Substitutions in an antibody Fv designed against ribosomal protein bS16

The surface covered by the binder, an antibody Fv, spans β-strands, neighboring loops and a helix of bacterial small ribosomal subunit protein bS16. It mixes positively charged side chains with exposed methionines and aromatic rings. All structures and binding effects described here are computed, and none is an experimental measurement.

Target sequence: MAVRIRMMRMGRKNRPFYRIGAFDAHEERDGMSIENLGTYDPMESNNEKQVTLKRERVDYWLSVGAKPTETVASIFKKLGIAFKK

Starting design: VH: EVQLVQSGAEVKKPGSSVKVSCKASGGYGRNYAISWVRQAPGQGLEWMGVIFPTSGETSYAQKFQGRVTITADESTSTAYMELSSLRSEDTAVYYCARENLVILALDYWGQGTLVTVSS VL: NFMLTQPHSVSESPGKTVTISCTRSSGDIALHGVQWYQQRPGSAPTTVIYEGTERRSGVPDRFSGSIDSSSNSASLTISGLKTEDEADYYCQSFDFKLDISVFGGGTKLTVL

Computed backbone of the complex, before any changes:
């Protein structure tokens, strides 16, 4: 099973919020995550609180070949998380 | 398979309002939103706003704030866009499009609705 | 708000390769994502590329997307051009902070 680490948009009033998770790579799957890995809050002014990750779970999925999307890869680069393309 | 079917063309006078409907045949699916995008004659695509039908939450482009209202009726799988205080510059084709919240893209588009605003 | 800048038009012969650029004026294009849409005359747009590089199911593999972080830009590349590829192409990106979406001005592709 090919796995992508993706952002999923949450519909919150006047407060954009995103979930980061492991998903099956097939695009026709309609958003059932394999595992919730964290959150991204673009409105958070404190850079240390803007992204929350279950780092051990992220590292596990990367170790078994999961690939981040370009958006998630950008976040990982900012946090110093190594991944393979 | 999702198909978005929009209401028919409309001719409106300046100062009036228009309400365009967008029905998803077979429903919209899980984890989706409905965006509205317009295209004036000979021009590009212009994003207007979005609704999350399950929560009723909306977000609008600044240009349209105060004039646009996007609503949805989950029981009929239908979204609506109402634009008030119409001007000749609002003459355009109005599209609804489903946003897939997981791939972060507009993955299905309606056929478009021509709204003509003339005096 | 930000802008997405595309060339107004590009042209190339059948069988050749064309690249359409999309430059984001502010905010990291890789973080906010980029989608590409094709619109044939008289038709609604259809999705070609999402999240910068992902091809939508059913889109030929001669369509590809890429991100260049140094120029804060995305590219749509179409190889082996066919006459059926003649269309308008739009890039689109999000502002995750403002919770809005923005389209580029569009590029008319002519296949000579």
């Amino acid at each position: 099973m090919a796995v992508r680490i993706r952002m999923m948009r949450m519909g919150r009033k006047n407060r954009p919020f995103y979930r980061i998770g492991a998903f099956d790579a097939h695009e026709e799957r309609d958003g059932m995550s394999i595992e919730n890995l964290g959150t991204y809050d673009p409105m958070e002014s404190n850079n240390e609180k803007q992204v929350t990750l279950k780092r051990e779970r992220v590292d596990y999925w990367l170790s078994v070949g999961a690939k981040p999307t370009e958006t998630v890869a950008s976040i990982f680069k900012k946090l110093g998380i190594a991944f393979k393309k | 398979e999702v198909q978005l079917v929009q209401s028919g063309a409309e001719v409106k006078k300046p100062g009036s309002s228009v309400k365009v409907s967008c029905k998803a045949s077979g429903g919209y699916g899980r984890n989706y939103a409905i965006s509205w995008v317009r295209q004036a004659p000979g021009q590009g695509l212009e994003w207007m706003g979005v609704i999350f039908p399950t929560s009723g939450e909306t977000s609008y482009a600044q240009k349209f704030q105060g004039r646009v209202t996007i609503t949805a009726d989950e029981s009929t799988s239908t979204a609506y866009m109402e634009l008030s205080s119409l001007r000749s510059e609002d003459t355009a084709v109005y599209y609804c499009a489903r946003e897939n919240l997981v791939i972060l893209a507009l993955d299905y588009w309606g056929q478009g609705t021509l709204v003509t605003v003339s005096s | 708000n930000f802008m997405l800048t595309q060339p107004h038009s590009v042209s190339e012969s059948p069988g050749k390769t064309v690249t359409i650029s999309c430059t984001r004026s502010s905010g990291d294009i890789a973080l906010h994502g980029v989608q590409w849409y094709q619109q044939r005359p008289g038709s609604a747009p259809t999705t070609v590329i999402y999240e910068g590089t992902e091809r939508r199911s059913g889109v030929p593999d001669r369509f590809s997307g890429s991100i260049d972080s140094s120029s804060n830009s995305a590219s749509l590349t179409i190889s082996g051009l066919k006459t059926e590829d003649e269309a308008d192409y739009y890039c689109q990106s999000f502002d995750f902070k403002l919770d809005i979406s923005v389209f580029g001005g569009g590029t008319k592709l002519t296949v000579l």

Binder residues are marked HC (heavy chain) or LC (light chain), and residues without a chain label belong to the target. Numbering runs sequentially along each chain and follows no antibody scheme.

In the starting model, the HC loops lie over the target segment from Met7 to Lys13, and HC Leu101 pairs its backbone with that of Arg9. The LC covers the helix around Thr71 and the patch around Tyr18 and Tyr40, and sets acidic side chains against Arg4, Arg6 and Arg9. Each candidate carries one substitution and is compared with the incumbent, the best design up to that point.

(1) LC Glu51 to Gln is predicted to diminish binding. In the incumbent, this CDR-L2 glutamate forms a salt bridge with target Arg6 and rests against Thr69, to which it also hydrogen-bonds. The candidate cannot be placed reliably on the target, so its contacts are unknown. Glutamine keeps the size and much of the hydrogen-bonding ability of glutamate, which suggests that the missing charge is the cost. The starting design is retained.

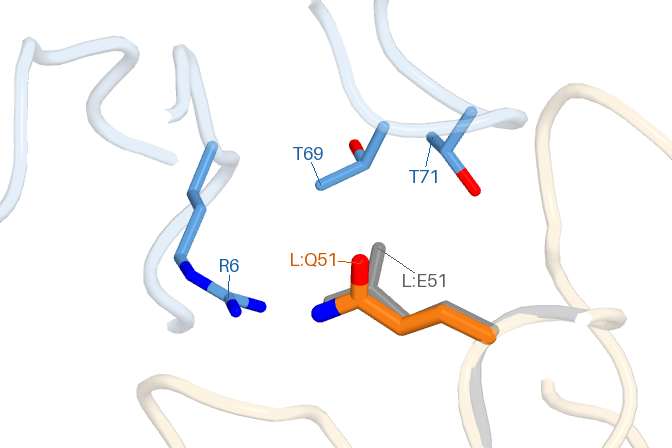
LC Glu51 to Gln, overlaid on the incumbent's pose, with the old side chain in gray, the new one in orange and target Arg6, Thr69 and Thr71 in blue. Throughout, dashed lines are the polar contacts of just the one model drawn; a bond that most other predictions lack is treated as absent in the text.

(2) LC Phe96 to Tyr is disfavored by the calculation. The phenylalanine, in CDR-L3, nestles among target Met7, Tyr18, Tyr40 and Pro42, whereas no dependable binding arrangement emerges with tyrosine. The added hydroxyl may be hard to accommodate in this largely nonpolar patch, and the substitution is not kept.

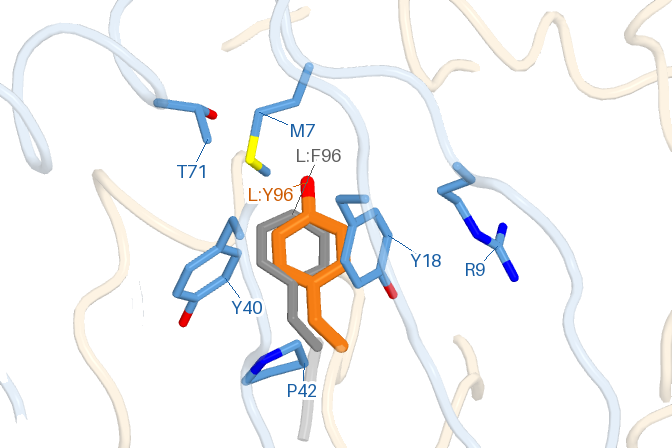
LC Phe96 to Tyr, with target Met7, Arg9, Tyr18, Tyr40, Pro42 and Thr71.

(3) With LC Ala30 to Leu, predicted affinity falls. This CDR-L1 alanine hydrogen-bonds to target Thr71 through its backbone. Leucine could in principle make the same bond, so its bulk is the likelier problem, perhaps because the loop runs close to the target helix. The candidate's position is too uncertain to confirm this, and alanine stays.

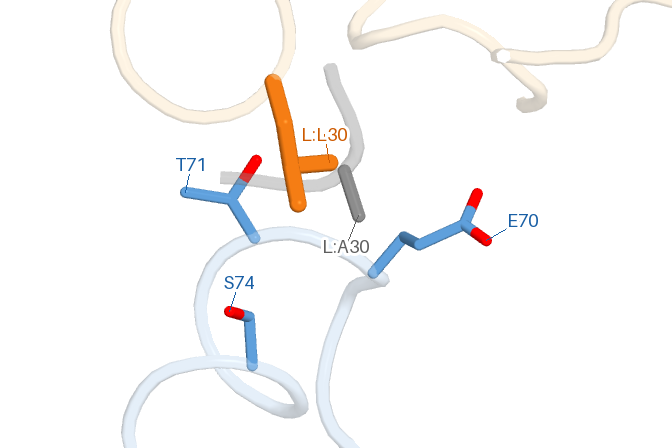
LC Ala30 to Leu, with target Glu70, Thr71 and Ser74.

(4) LC Glu51 to Tyr is predicted to be harmful. A large neutral ring replaces the carboxylate that engages target Arg6 and Thr69, and the resulting complex is not modelled with confidence. Glutamine and tyrosine differ widely in shape yet both fare worse than glutamate, which points to a need for negative charge opposite Arg6. The incumbent stands.

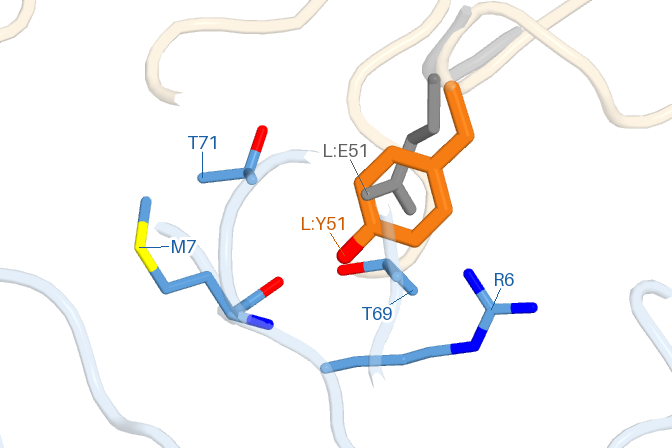
LC Glu51 to Tyr, overlaid on the incumbent's pose, with target Arg6, Met7, Thr69 and Thr71.

(5) The calculation disfavors LC Gly33 to Lys. The glycine, in CDR-L1, only grazes target Thr71, and the lysine candidate has no well-defined placement. A residue that makes little contact does not necessarily have free space beside it. A long, charged side chain may crowd the interface here, or the loop may depend on the backbone freedom of glycine, which is retained.

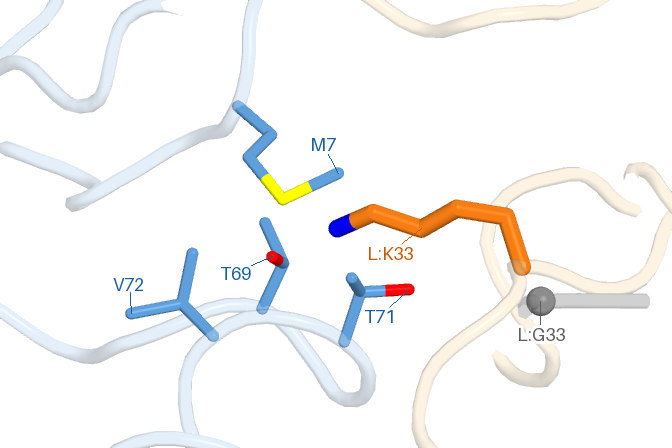
LC Gly33 to Lys, overlaid on the incumbent's pose, with target Met7, Thr69, Thr71 and Val72.

(6) Predicted affinity falls with HC Phe52 to Asp. In the incumbent, this CDR-H2 ring lies against target Arg9 and Gly11. Although an aspartate might seem a natural partner for arginine, the candidate yields no trustworthy model of the complex. The broad face of the ring probably supplies packing that a short carboxylate cannot replace, and phenylalanine remains.

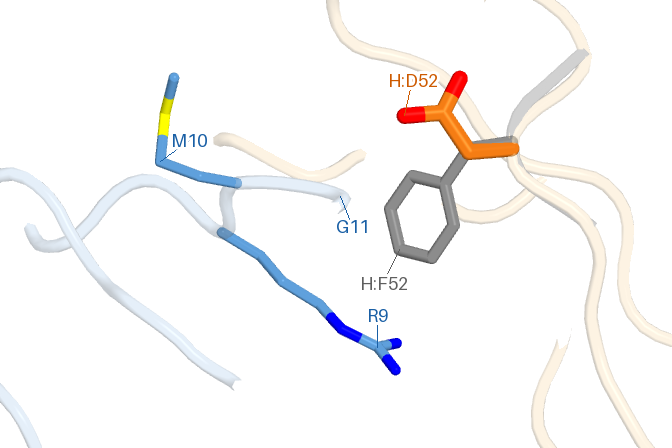
HC Phe52 to Asp, overlaid on the incumbent's pose, with target Arg9, Met10 and Gly11.

(7) LC Leu31 to Phe is predicted to boost binding. The leucine, in CDR-L1, touches target Ile75 and makes a backbone hydrogen bond to Thr71. Phenylalanine preserves both interactions and also packs against Tyr40, Thr71 and Ser74. The larger, flat side chain appears to fill the space between the helix and Tyr40 more completely. This candidate becomes the incumbent.

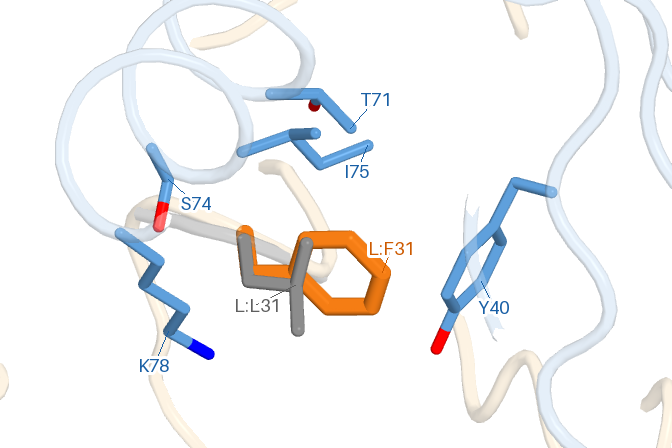
LC Leu31 to Phe, with target Tyr40, Thr71, Ser74, Ile75 and Lys78.

(8) HC Leu104 to Phe is predicted to diminish binding sharply. This CDR-H3 leucine contacts target Arg9 in the incumbent, and Met7 in the starting model. With phenylalanine, the Fv cannot be positioned with any assurance. The exchange that suits LC position 31 thus fails to transfer, plausibly because a rigid ring does not fit the space beside the target strand. Leucine is kept.

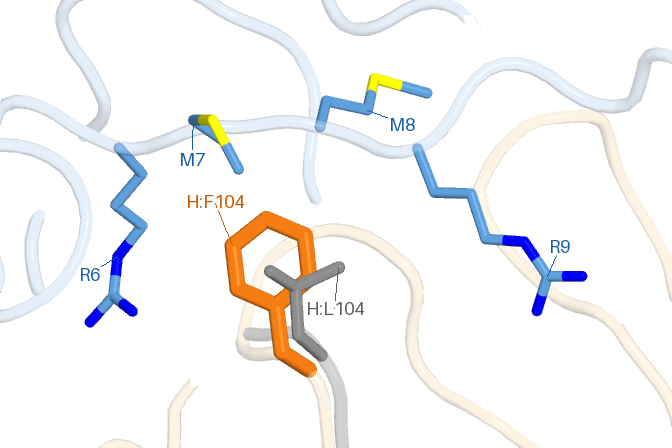
HC Leu104 to Phe, overlaid on the incumbent's pose, with target Arg6, Met7, Met8 and Arg9.

(9) LC Ala30 to Ser is predicted to be harmless, leaving binding about the same. In the incumbent, alanine makes only glancing contact with target Glu70 and Thr71. Serine brushes these residues and Ser74 just as lightly. Taken with the leucine result, this suggests that small size matters more here than polarity. The substitution offers no clear gain and is not carried forward.

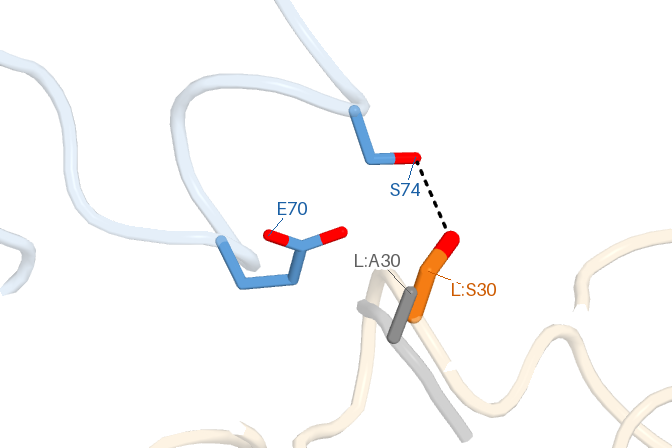
LC Ala30 to Ser, with target Glu70 and Ser74.

(10) HC Leu101 to Tyr is favored by the calculation. At this CDR-H3 position, tyrosine keeps the backbone hydrogen bond and the packing with target Arg9, and extends the packing to Met8. Elsewhere, HC Leu104 regains contact with Met7 and LC Thr53 with Glu70. In exchange, HC Phe52 loses contact with Gly11, HC Glu57 leaves Arg12, and a salt bridge from HC Glu99 to Arg9 disappears. An aromatic ring plausibly suits the long methionine and arginine side chains, although the benefit cannot be assigned to one contact amid these shifts. The candidate, which also carries LC Phe31, is the new incumbent.

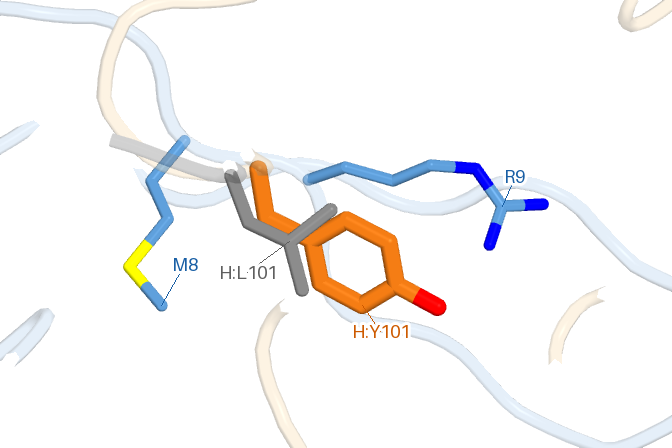
HC Leu101 to Tyr, with target Met8 and Arg9.

(11) LC Phe96 to Tyr, now made in the updated incumbent, is again predicted to be harmful. Here phenylalanine packs against target Met7 and Tyr18, and its backbone hydrogen-bonds to Tyr18. Tyrosine keeps the packing and reaches Thr71, but lacks that hydrogen bond. The contact of HC Leu104 with Met7 and the hydrogen bond from LC Glu51 to Thr69 are also lost. Making room for the hydroxyl may displace the loop and its neighbors. Phenylalanine is retained.

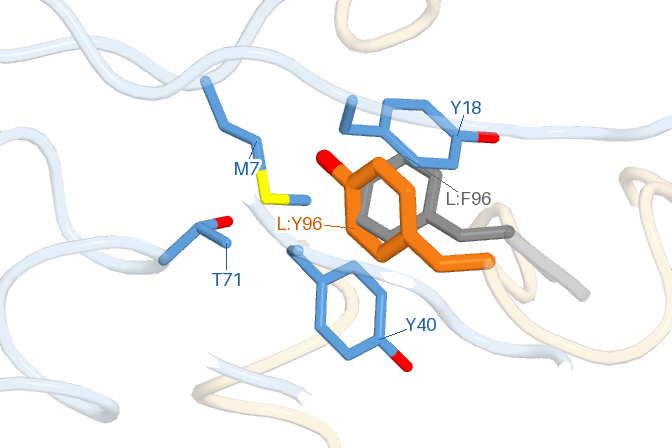
LC Phe96 to Tyr, with target Met7, Tyr18, Tyr40 and Thr71.

(12) With LC Arg56 to Glu, predicted affinity rises. The charge reversal in CDR-L2 trades a salt bridge with target Glu28 for one with the adjacent Arg29. Arg29 also gains a salt bridge with HC Asp107 and packing from HC Ile103, while LC Asp99 comes to rest against Pro16. Hydrogen bonds are lost between HC Glu57 and the Asn14 backbone, and between LC Glu51 and Thr69, so neither seems essential. A likely reading is that replacing a positive charge with a negative one lets Arg29 settle between the two binder chains. The substitution is carried forward in the new incumbent.

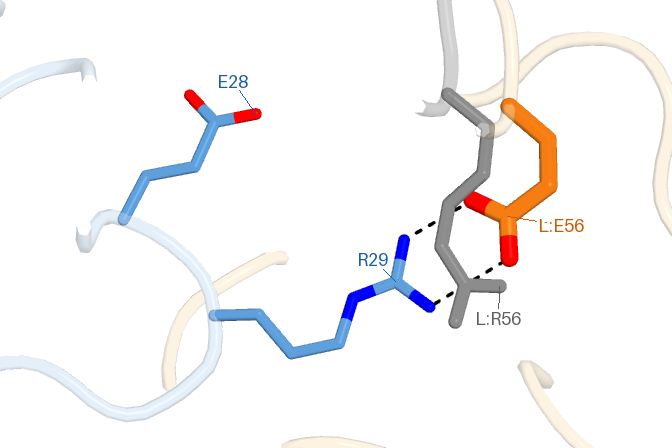
LC Arg56 to Glu, with target Glu28 and Arg29.

(13) HC Ile103 to Thr is strongly disfavored by the calculation. The isoleucine, in CDR-H3, lies against target Glu28 and Arg29, and the threonine candidate gives no reliable bound structure. Threonine is similarly branched but smaller and more polar. The result suggests that these charged target residues need a nonpolar surface against their aliphatic stems. Isoleucine stays.

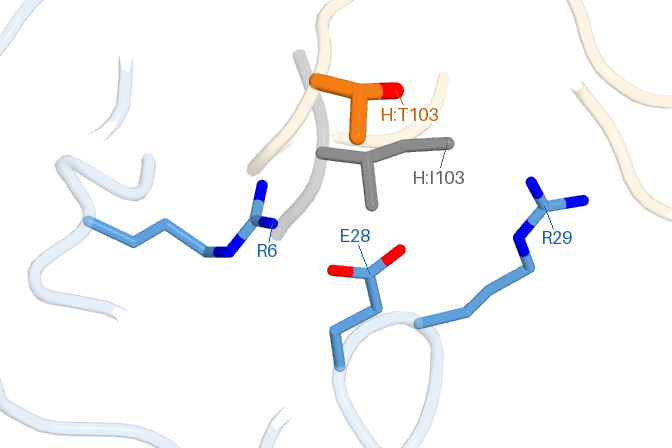
HC Ile103 to Thr, overlaid on the incumbent's pose, with target Arg6, Glu28 and Arg29.

(14) With HC Asp107 to Asn, predicted affinity falls steeply. Asparagine at this CDR-H3 position still touches target Arg29 but cannot form the aspartate's salt bridge. Other contacts along the loop go with it: HC Ile103 no longer packs against Arg29, nor HC Tyr101 against Arg9, and HC Val102 loses its backbone hydrogen bond to Arg6. Gains by HC Glu57 at the Asn14 backbone, LC Phe31 at Ser74 and LC Phe96 at Thr71 do not compensate. Because the two side chains have nearly the same shape, the charge is probably what holds CDR-H3 in register on the target. The incumbent is unchanged.

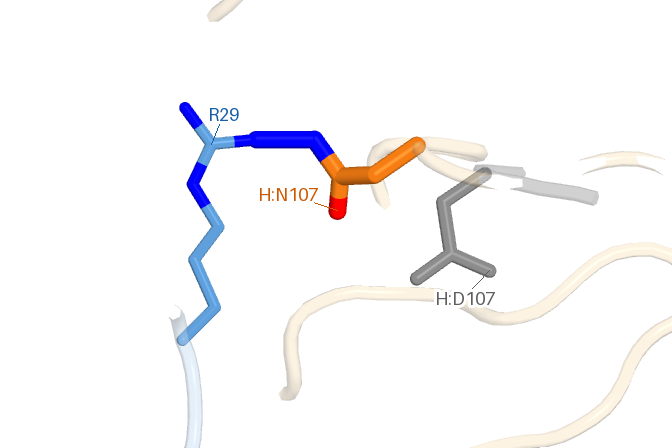
HC Asp107 to Asn, with target Arg29.

(15) LC Phe96 to Glu is predicted to be very harmful. It removes the ring that lies against target Met7 and Tyr18, and the candidate's binding geometry is left unresolved. Burying a carboxylate in this patch would probably be costly, despite the many positive charges elsewhere on the target. Together with the tyrosine candidates, this argues for a wholly nonpolar side chain, and phenylalanine is kept.

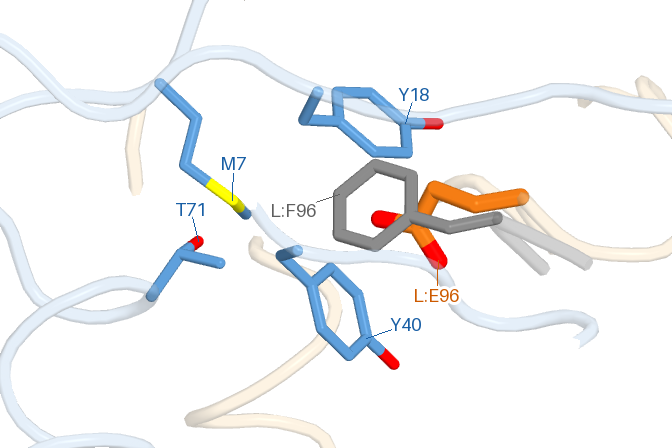
LC Phe96 to Glu, with target Met7, Tyr18, Tyr40 and Thr71.

The best design of the series is candidate 12, which combines LC Leu31 to Phe, HC Leu101 to Tyr and LC Arg56 to Glu. The calculation favors it over the starting design by a wide margin, although its interface is modelled with only moderate confidence.

Final design: VH: EVQLVQSGAEVKKPGSSVKVSCKASGGYGRNYAISWVRQAPGQGLEWMGVIFPTSGETSYAQKFQGRVTITADESTSTAYMELSSLRSEDTAVYYCARENYVILALDYWGQGTLVTVSS VL: NFMLTQPHSVSESPGKTVTISCTRSSGDIAFHGVQWYQQRPGSAPTTVIYEGTERESGVPDRFSGSIDSSSNSASLTISGLKTEDEADYYCQSFDFKLDISVFGGGTKLTVL

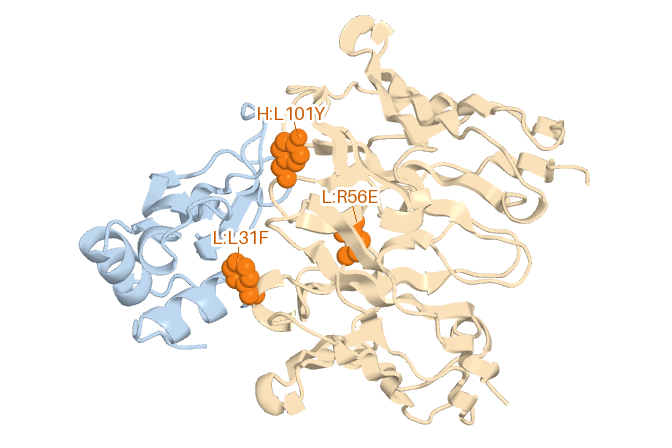
The whole final complex, with the target in pale blue, the binder in pale orange and the side chains that differ from the starting design as orange spheres.

Against this target, the predictions favor acidic side chains placed directly opposite its arginines. LC Glu51 faces Arg6, while HC Asp107 and LC Glu56 converge on Arg29. Even the corresponding neutral amides are poor replacements at LC position 51 and HC position 107. The final model also has salt bridges from LC Glu54 to Arg4 and from HC Glu57 and LC Asp99 to Arg9, although no candidate tests them.

Between these charges, the predictions favor closely fitted packing. Aromatic rings are preferred at LC position 31 against Tyr40 and the helix, at HC positions 52 and 101 around Arg9, and at LC position 96, where phenylalanine meets Met7 and Tyr18. Aliphatic side chains are preferred at HC position 103, against Glu28 and Arg29, and at HC position 104, against Met7. Backbone hydrogen bonds from HC Tyr101, HC Val102, LC Phe31 and LC Phe96 accompany this packing.

The calculations argue against added bulk at LC positions 30 and 33 and HC position 104, and against more polar side chains at LC position 96 and HC positions 52 and 103. Negative charge is predicted to help where it completes a salt bridge, and to harm where it takes the place of a packed ring.